# Tuning a minibinder against a HicB-like antitoxin

The target is a protein from Desulfolutivibrio with a HicB-like antitoxin domain, of the kind found in bacterial toxin-antitoxin systems. The site spans a set of strands bearing several acidic residues, the loops around them, and nearby helices.

Target sequence: MYYHAIFDPDDRGGFTVTFPDLPGCITEGDDEQQALTMAADALDGHIQTLKDLGMPVPPPSPHTAILEKSPAGAMVFPVPLAAFESRQKRVNITMGEGLLARVDRAARSESMTRSGFLAVAARSYLNQLTSA

The binder is a helical protein of 93 residues. Starting sequence: MSKEEAVEKLHRILEALDKEDPEEAMKLFSELAKDREIRKFVAKLLKEVGAEGLAVSSPYFHNRLREFISKKRGKKGFKESLLEIFEKLEKEQ

The predicted pose of the binder on its target:
């Protein structure tokens, strides 16, 4: 399944990435390759956010409908919804007791499960490593 | 839409999510997403608060934004601080 994204160049060689079918799915990348990676991650995260909020997931529009919404100088690419985000694996990890307590407190304050918090944190850190 | 309107809508999105009204939050996102320059501002804000590669709808972005604003605003209101960030990022284009 694909959603079409608008890759709108910024002034510094990067892109603002938006999904017209998914208005809150807005992200960015520093170059074309990173922007594609960020678009895929943002799409997966946004769909999960809609599910967590109990909101319906809008169906993707045809490419031509997205092209009509694309501003001059922008590109339109299909972004696949990663099937692997829906496949969870049970893993065992070891963590210091103090760090785990801090993780659990932060997860509760954010209304997240421990595993949900760790997944978001890992995704964020991985994305920062590729943008540096 | 004006910078002031965009900032107001972002603030209302955060309030809607705090009140567990996701339908209002998504409506407001839809309104923000119609303006090309506002989309660019919101995308740059992700980078400014250290939420790169996440969607603007992400709870992590919202929490990072609240934390970022809390550290900067001192005696200023949330919207005033966010408007100053908007103006700063606009000048950096």
């Amino acid at each position: 399944m694909y959603y079409h994204a608008i890759f709108d160049p910024d002034d510094r060689g990067g892109f603002t990435v938006t999904f017209p079918d998914l208005p809150g799915c807005i992200t960015e990348g520093d170059d074309e390759q990173q922007a594609l990676t960020m678009a895929a991650d943002a799409l997966d995260g946004h769909i999960q956010t809609l599910k967590d909020l109990g909101m319906p997931v809008p169906p993707p529009s045809p490419h031509t409908a997205i092209l009509e919404k694309s501003p001059a100088g922008a590109m339109v690419f299909p972004v696949p919804l990663a099937a692997f985000e829906s496949r969870q694996k049970r893993v065992n990890i070891t963590m210091g007791e103090g760090l785990l307590a801090r993780v659990d407190r932060a997860a509760r304050s954010e209304s997240m499960t421990r595993s949900g918090f760790l997944a978001v944190a890992a995704r964020s850190y991985l994305n920062q490593l590729t943008s540096a | 839409m004006s910078k002031e309107e965009a900032v107001e809508k972002l603030h209302r999105i955060l309030e809607a999510l705090d009140k567990e009204d996701p339908e209002e939050a998504m409506k407001l996102f839809s309104e923000l997403a119609k303006d090309r320059e506002i989309r660019k501002f919101v995308a740059k804000l992700l980078k400014e608060v250290g939420a790169e590669g996440l969607a603007v709808s992400s709870p992590y972005f919202h929490n990072r934004l609240r934390e970022f604003i809390s550290k900067k605003r001192g005696k200023k209101g949330f919207k005033e601080s966010l408007l100053e960030i908007f103006e700063k990022l606009e000048k950096e284009q």

All structures and outcomes here are model predictions, not laboratory measurements. Each round mutates the current lead, initially the starting design, and is judged against it. Residues belong to the binder unless marked as the target's.

## Helices 2 and 3 and the loop that follows

Round 1 puts tryptophan in place of Ser30, tyrosine in place of Ala43 and leucine in place of Ser57. Ser30 rests on target Pro23, and Ala43 on target Thr16 and Glu28. Ser57 hydrogen-bonds to target His46 and pairs its backbone with target Gly24.

Predicted binding is far weaker, with no reliable placement on the target. Three small contact residues have grown at once, so crowding is plausible.

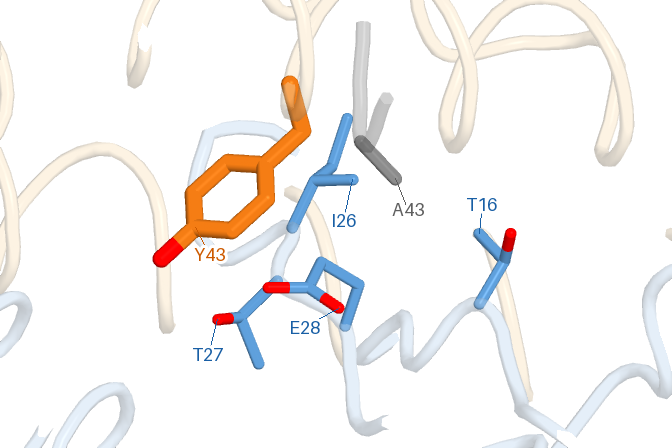
Tyrosine in place of Ala43, overlaid on the earlier pose near target Thr16, Ile26 and Glu28, with the old side chain gray, the new one orange and target residues blue. These views use one predicted model apiece and draw its polar contacts as dashes; only those that persist from model to model count as bonds in the text.

Round 2 tries glutamine in place of Ala43, lysine in place of Glu52 and asparagine in place of Gln93. Ala43 sits against the target's strands, while Glu52 only grazes target Glu28 and its surroundings, and Gln93 brushes target Asp11.

This variant is expected to be a much weaker binder, and its position is again uncertain. Enlarging residue 43 is the common thread so far.

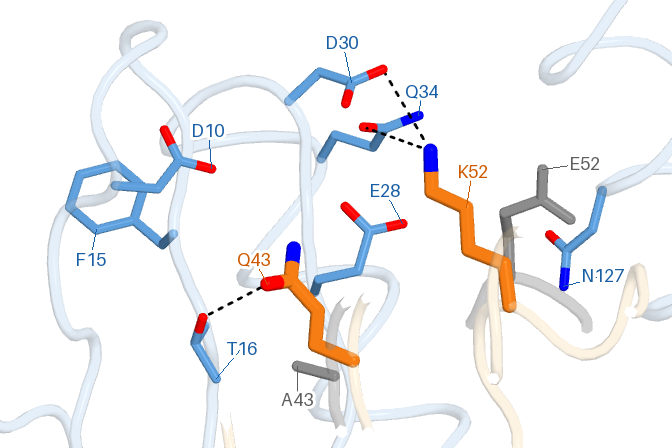
Lysine in place of Glu52 and glutamine in place of Ala43, with target Thr16, Glu28 and Asp30.

Round 3 has lysine in place of Leu17, alanine in place of Pro22 and arginine in place of Phe29. Leu17 skims target Leu53, Pro22 packs against target Leu53 and Met55, and Phe29 covers target Gly24.

The modelled interface deteriorates sharply. Lys17 has no lasting contact, Ala22 keeps only target Leu53, and Arg29 hardly reaches target Gly24, which also loses its pairing with Ser57. Giving up nonpolar surface probably loosens this side of the interface.

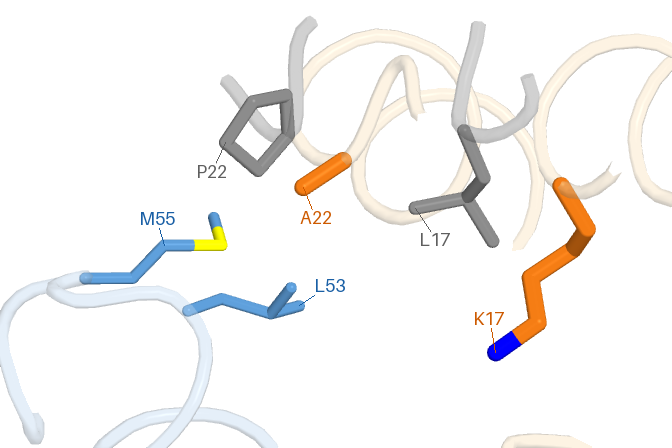
Alanine in place of Pro22 and lysine in place of Leu17, beside target Leu53 and Met55.

## The loop and the acidic strands

Round 4 brings tyrosine in place of Lys40, glutamate in place of Leu54 and valine in place of Ala55. Lys40 forms a salt bridge with target Asp8 and lies on target Thr16. The Leu54 backbone hydrogen-bonds to target Thr27, and Ala55 tucks against target Cys25 and Ala42.

The combination underperforms in silico. The contacts at 54 and 55 survive, and Tyr40 hydrogen-bonds to target Asp8 and Pro9, but the salt bridge is gone and Tyr60 stops packing on target Ser124. The lost charge pair or the new acid in the loop could be responsible.

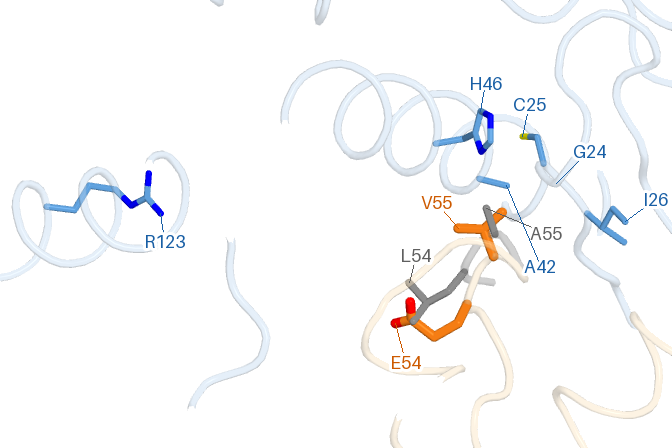
Valine in place of Ala55 and glutamate in place of Leu54, with target Cys25, Ala42 and Arg123.

In round 5, we have aspartate in place of Ser30, leucine in place of Ala43 and serine in place of Gln93. The old residues meet target Pro23, target Thr16 and Glu28, and, faintly, target Asp11, respectively.

These mutations are expected to hurt badly, and no dependable pose emerges. Aromatic, polar and aliphatic replacements at 43 have now all accompanied this result, suggesting that size matters more than chemistry there.

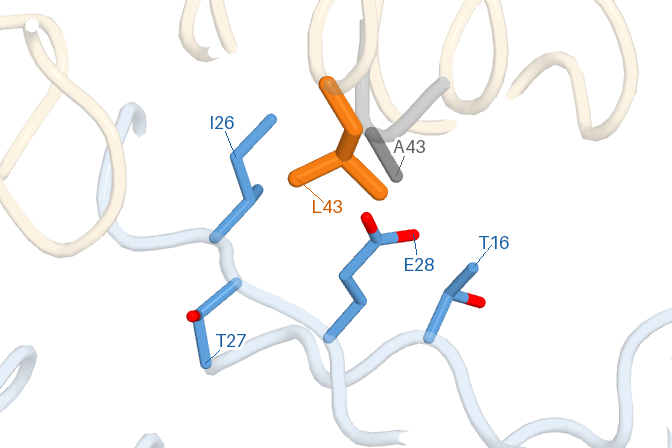
Leucine in place of Ala43, near target Thr16, Ile26 and Glu28.

Round 6 uses alanine in place of Glu23, lysine in place of Glu52 and glutamine in place of Ser58. Glu23 packs against target Met55. Glu52 has only glancing contacts, as does Ser58 with target Thr49.

Predicted binding is essentially unchanged, and the lead stays. Lys52 forms salt bridges with target Glu28 and Asp30, and Gln58 settles on target Gly45. However, Ala23 mostly releases target Met55 and Lys40 loses its salt bridge, so gains and losses may cancel. Lys52 alone seems unlikely to explain round 2.

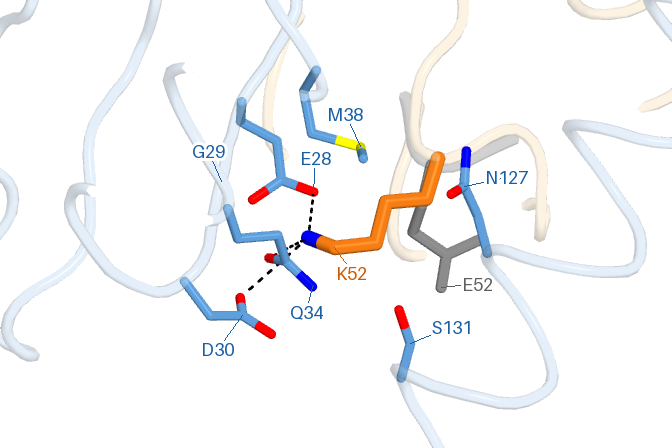
Lysine in place of Glu52, with target Glu28, Asp30, Gln34 and Asn127.

Round 7 introduces isoleucine in place of Phe41, arginine in place of Lys44 and histidine in place of Ser58. Neither Phe41 nor Lys44 has a persistent target contact, and Ser58 just brushes target Thr49.

The variant outperforms the starting design in silico and becomes the current lead, carrying all three mutations forward. Ile41 stays off the target, Arg44 grazes target Asp10, and His58 lightly meets target Gly45, Thr49 and Val120. Ser57 gains a hydrogen bond to the backbone of target Gly24 and Lys40 packs on target Asp8, while Ala43 and Tyr60 shed some packing. The binder may seat better, but these contacts do not identify a cause.

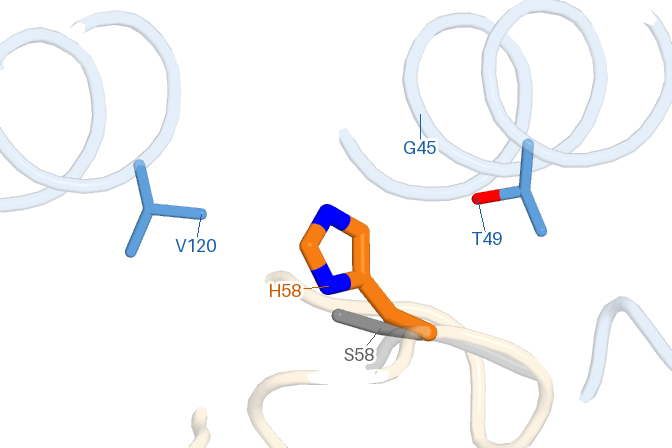
Histidine in place of Ser58, near target Gly45, Thr49 and Val120.

Round 8 tests glutamate in place of Ser30, lysine in place of Glu37 and arginine in place of Lys47. Ser30 touches target Pro23, and Glu37 has no regular partner. Lys47 lies on target Glu28 and forms a salt bridge with target Asp30.

The modelled interface holds about level, so nothing is kept. Glu30 still touches target Pro23, Lys37 finds no partner, and Arg47 bridges to both target acids. Arg39 also pairs with target Asp8. Extra salt bridges may be worth little where water competes for the charges.

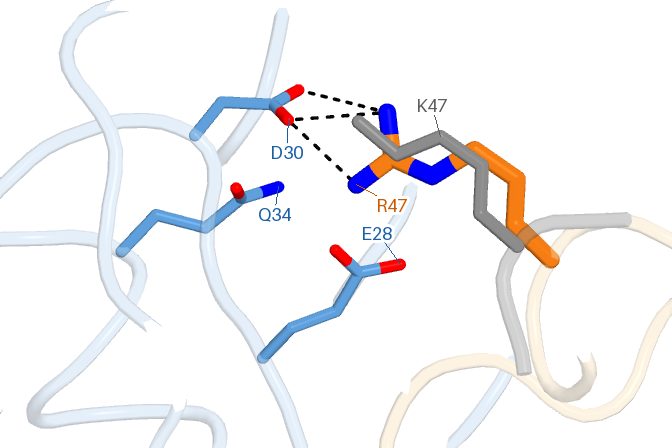
Arginine in place of Lys47, with target Glu28, Asp30 and Gln34.

## Helix 3 and its neighbours

Round 9 puts lysine in place of Arg36, serine in place of Gly53 and asparagine in place of Ser57. Arg36 pairs with target Asp8, packs against target Pro71 and hydrogen-bonds to the backbone of target Ala72. Gly53 lies near target Thr27 and Met38, and Ser57 bonds to target Gly24 and His46.

A far weaker binder is expected, with no well-defined pose. Lysine keeps the charge but lacks arginine's spread of hydrogen-bond donors, and the loop may have little spare room. Either could matter.

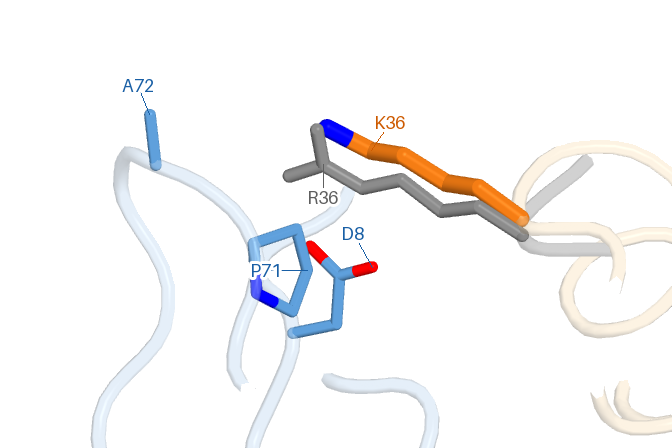
Lysine in place of Arg36, overlaid on the earlier pose near target Asp8, Pro71 and Ala72.

Round 10 combines valine in place of Pro22, serine in place of Lys47 and lysine in place of Glu92. Pro22 contacts target Leu53 and Met55, Lys47 engages target Glu28 and Asp30, and Glu92 skims target Arg12.

Predicted binding is much weaker. The binder shifts, Val22 retains only target Met55, and Ser47 cannot form the salt bridge. Some new packing appears, but Met26 leaves target Leu50 and Arg39 leaves target Thr18. Disturbing two separate anchors probably lets the binder slide.

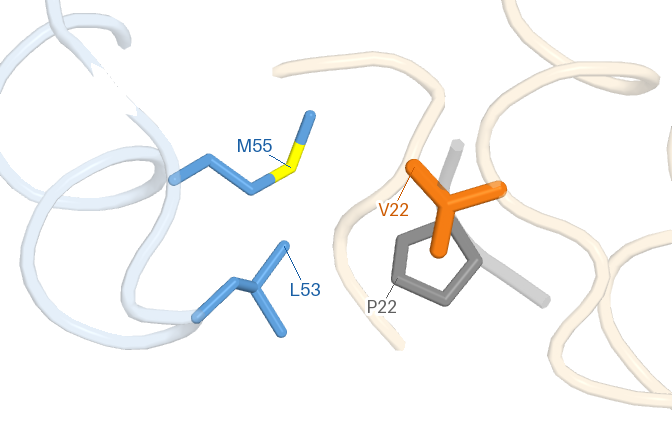
Valine in place of Pro22, beside target Leu53 and Met55.

For round 11, the mutations are tyrosine in place of Arg36, histidine in place of Ala43 and lysine in place of Arg64. Arg36 holds target Asp8, Pro71 and Ala72, Ala43 rests on target Glu28, and Arg64 forms a salt bridge with target Glu110.

The design badly underperforms in silico and has no trustworthy pose. Both removing the charge at 36 and placing a ring at 43 are plausible causes.

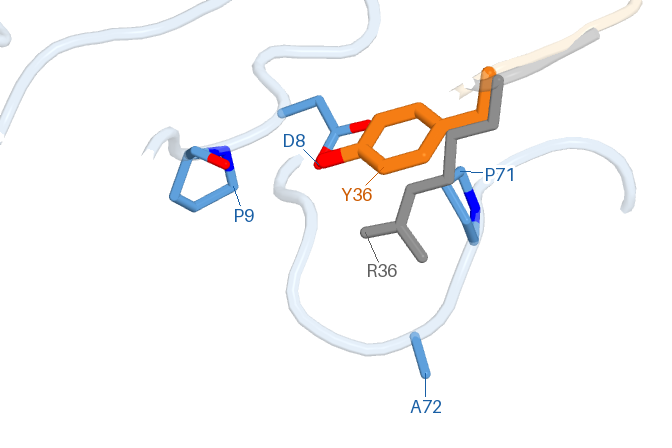
Tyrosine in place of Arg36, overlaid on the earlier pose near target Asp8, Pro71 and Ala72.

Round 12 has histidine in place of Arg39, phenylalanine in place of Ala43 and proline in place of Asn63. Arg39 lies on target Thr18 and Ala43 on target Glu28, while Asn63 hydrogen-bonds to the backbone of target Glu110.

The modelled interface deteriorates severely, leaving the placement unresolved. Besides the likely crowding at 43, proline could distort helix 4, since it lacks the backbone NH used in helical hydrogen bonding.

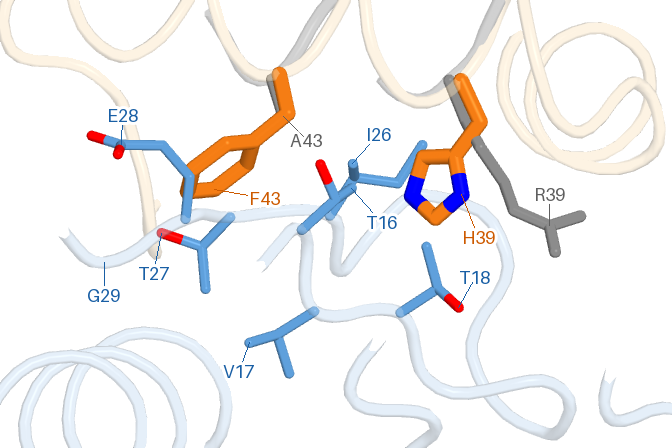
Histidine in place of Arg39 and phenylalanine in place of Ala43, overlaid on the earlier pose near target Thr16, Thr18 and Glu28.

## Along the strand edge

Round 13 tries valine in place of Ser30, histidine in place of Val56 and threonine in place of Ser57. Ser30 touches target Pro23. Val56 and Ser57 pair their backbones with target Ile26 and Gly24, much like an added strand.

The set is expected to hurt greatly. Val30 keeps its contact, but His56 and Thr57 lose the pairing and merely graze target His46 and Thr49, respectively. Pro22 and Met26 also lose packing. The larger side chains probably keep the loop from lying close enough to bond.

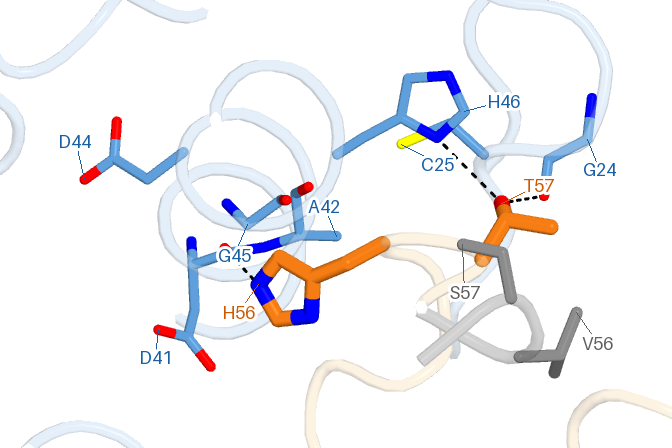
Histidine in place of Val56 and threonine in place of Ser57, with the old binder overlaid on the new pose near target Gly24, Cys25 and His46.

Round 14 brings arginine in place of Ala43, tyrosine in place of Lys47 and tryptophan in place of Ala55. Ala43 meets target Glu28, Lys47 pairs with target Asp30, and Ala55 fits against target Cys25 and Ala42.

Predicted binding is far weaker, and the binder finds no convincing position. Two snug alanines become very large while a salt bridge is removed, so overpacking is a reasonable guess.

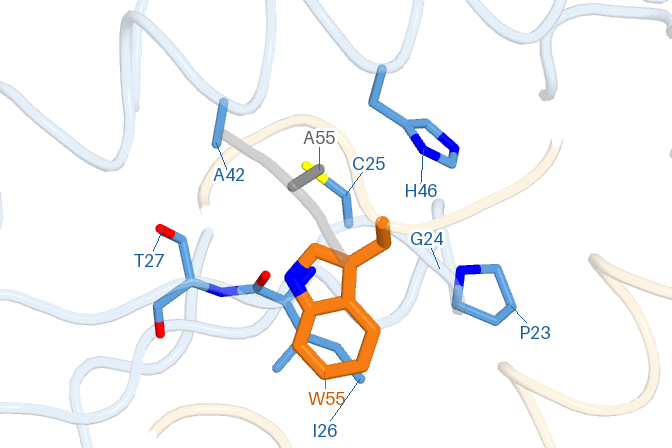
Tryptophan in place of Ala55, overlaid on the earlier pose near target Cys25, Ala42 and His46.

Round 15 uses glutamate in place of Ser30, phenylalanine in place of Leu54 and lysine in place of Arg64. Ser30 rests on target Pro23, Leu54 bonds to target Thr27 through its backbone, and Arg64 pairs with target Glu110.

This one is expected to be a stronger binder and becomes the current lead, with all three mutations retained. Phe54 keeps the backbone bond and adds packing against target Val120, Arg123 and Ser124. Glu30 stays on target Pro23, while Lys64 loses the salt bridge. Nearby, His58 now packs on target Gly45 and the Glu52 backbone bonds to target Asn127. The ring covering a helical surface is the likeliest explanation, although it is never tested alone.

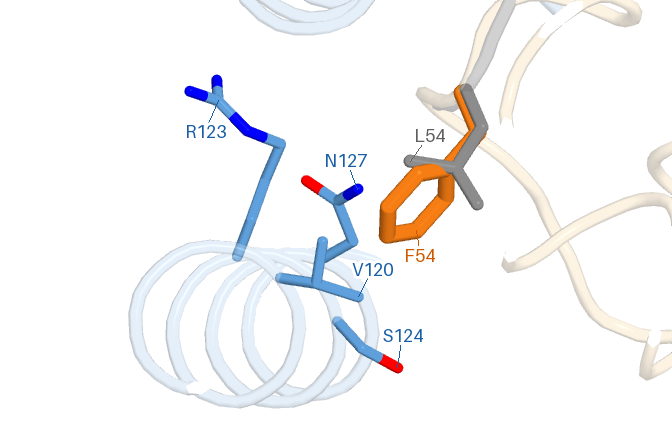
Phenylalanine in place of Leu54, with target Val120, Arg123, Ser124 and Asn127.

Round 16 tests lysine in place of Leu17, isoleucine in place of Leu46 and arginine in place of Lys47. Leu17 skims target Leu53, Leu46 packs against target Thr27, and Lys47 pairs with target Asp30.

The variant underperforms the current lead in silico. Lys17 gains a salt bridge to target Glu110, Arg47 adds one to target Glu28, and Ile46 stays on target Thr27. Yet Phe54 loses its backbone bond, and Glu23 and Phe29 lose packing. The new charge pairs apparently do not repay the altered fit.

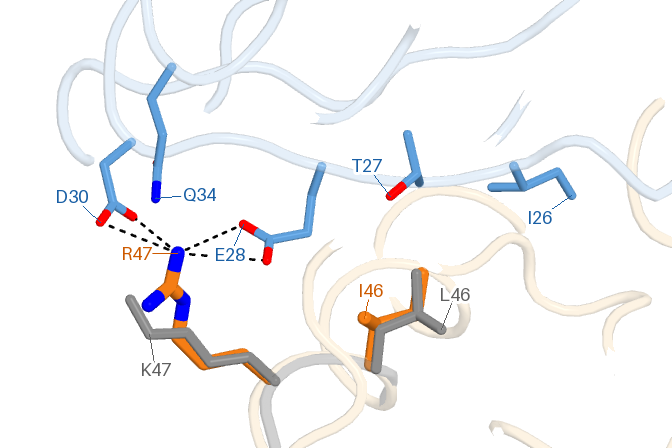
Arginine in place of Lys47 and isoleucine in place of Leu46, with target Thr27, Glu28 and Asp30.

Round 17 puts glutamine in place of Val42, isoleucine in place of Leu46 and valine in place of Ile85. Only Leu46 has a steady contact, with target Thr27, though Val42 touches target Ile26 in the starting design.

The modelled interface deteriorates drastically, with no reliable pose. Ile46 is compatible with a pose in round 16, so suspicion leans toward polar Gln42 or changed packing within the binder, but the contacts cannot settle it.

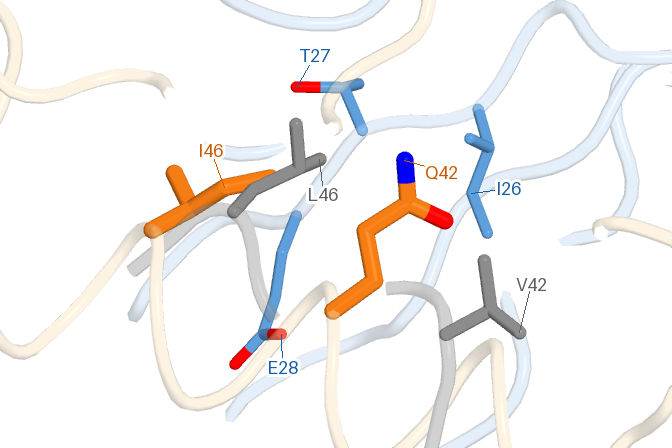
Isoleucine in place of Leu46 and glutamine in place of Val42, near target Ile26, Thr27 and Glu28.

## The whole interface

The best design comes from round 15. It carries Ile41, Arg44 and His58 from round 7, plus Glu30, Phe54 and Lys64. It far outperforms the starting design in silico, and its interface is modelled with confidence.

Final sequence: MSKEEAVEKLHRILEALDKEDPEEAMKLFEELAKDREIRKIVARLLKEVGAEGFAVSHPYFHNKLREFISKKRGKKGFKESLLEIFEKLEKEQ

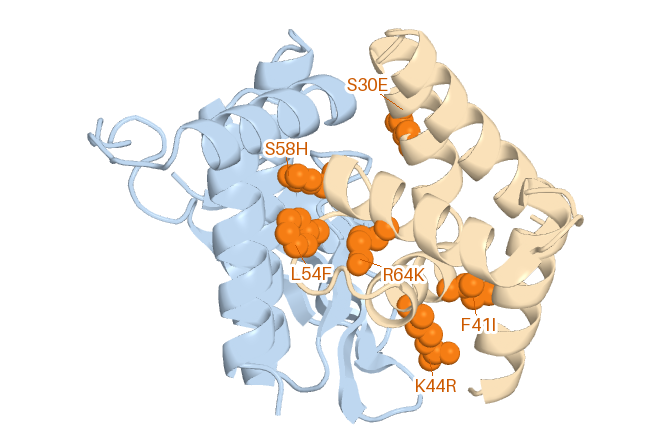
The final complex, with the target pale blue, the binder pale orange and side chains that differ from the start as orange spheres.

Since mutations always come in groups, preferences at single positions remain inferences. The predictions favor a loop whose backbone bonds to the target from residues 54, 56 and 57. That goes with an aromatic ring at 54 against target Val120, Arg123 and Ser124, and compact side chains at Ala55, Val56 and Ser57. His58 and Tyr60 extend the contact over the target's helices.

On helix 2, they favor nonpolar packing from Pro22, Met26 and Phe29 against target Leu53, Met55, Leu50, Pro23 and Gly24, while position 30 accepts serine or glutamate. On helix 3, they favor Arg36 and Lys40 facing target Asp8, a positive residue at 47 facing target Asp30, and nonpolar Val42 and Leu46.

The clearest thing to avoid is bulk at 43, since every variant that enlarges this alanine loses a reliable pose. The predictions also argue against enlarging Ser57, and against adding salt bridges at the expense of packing or backbone hydrogen bonds.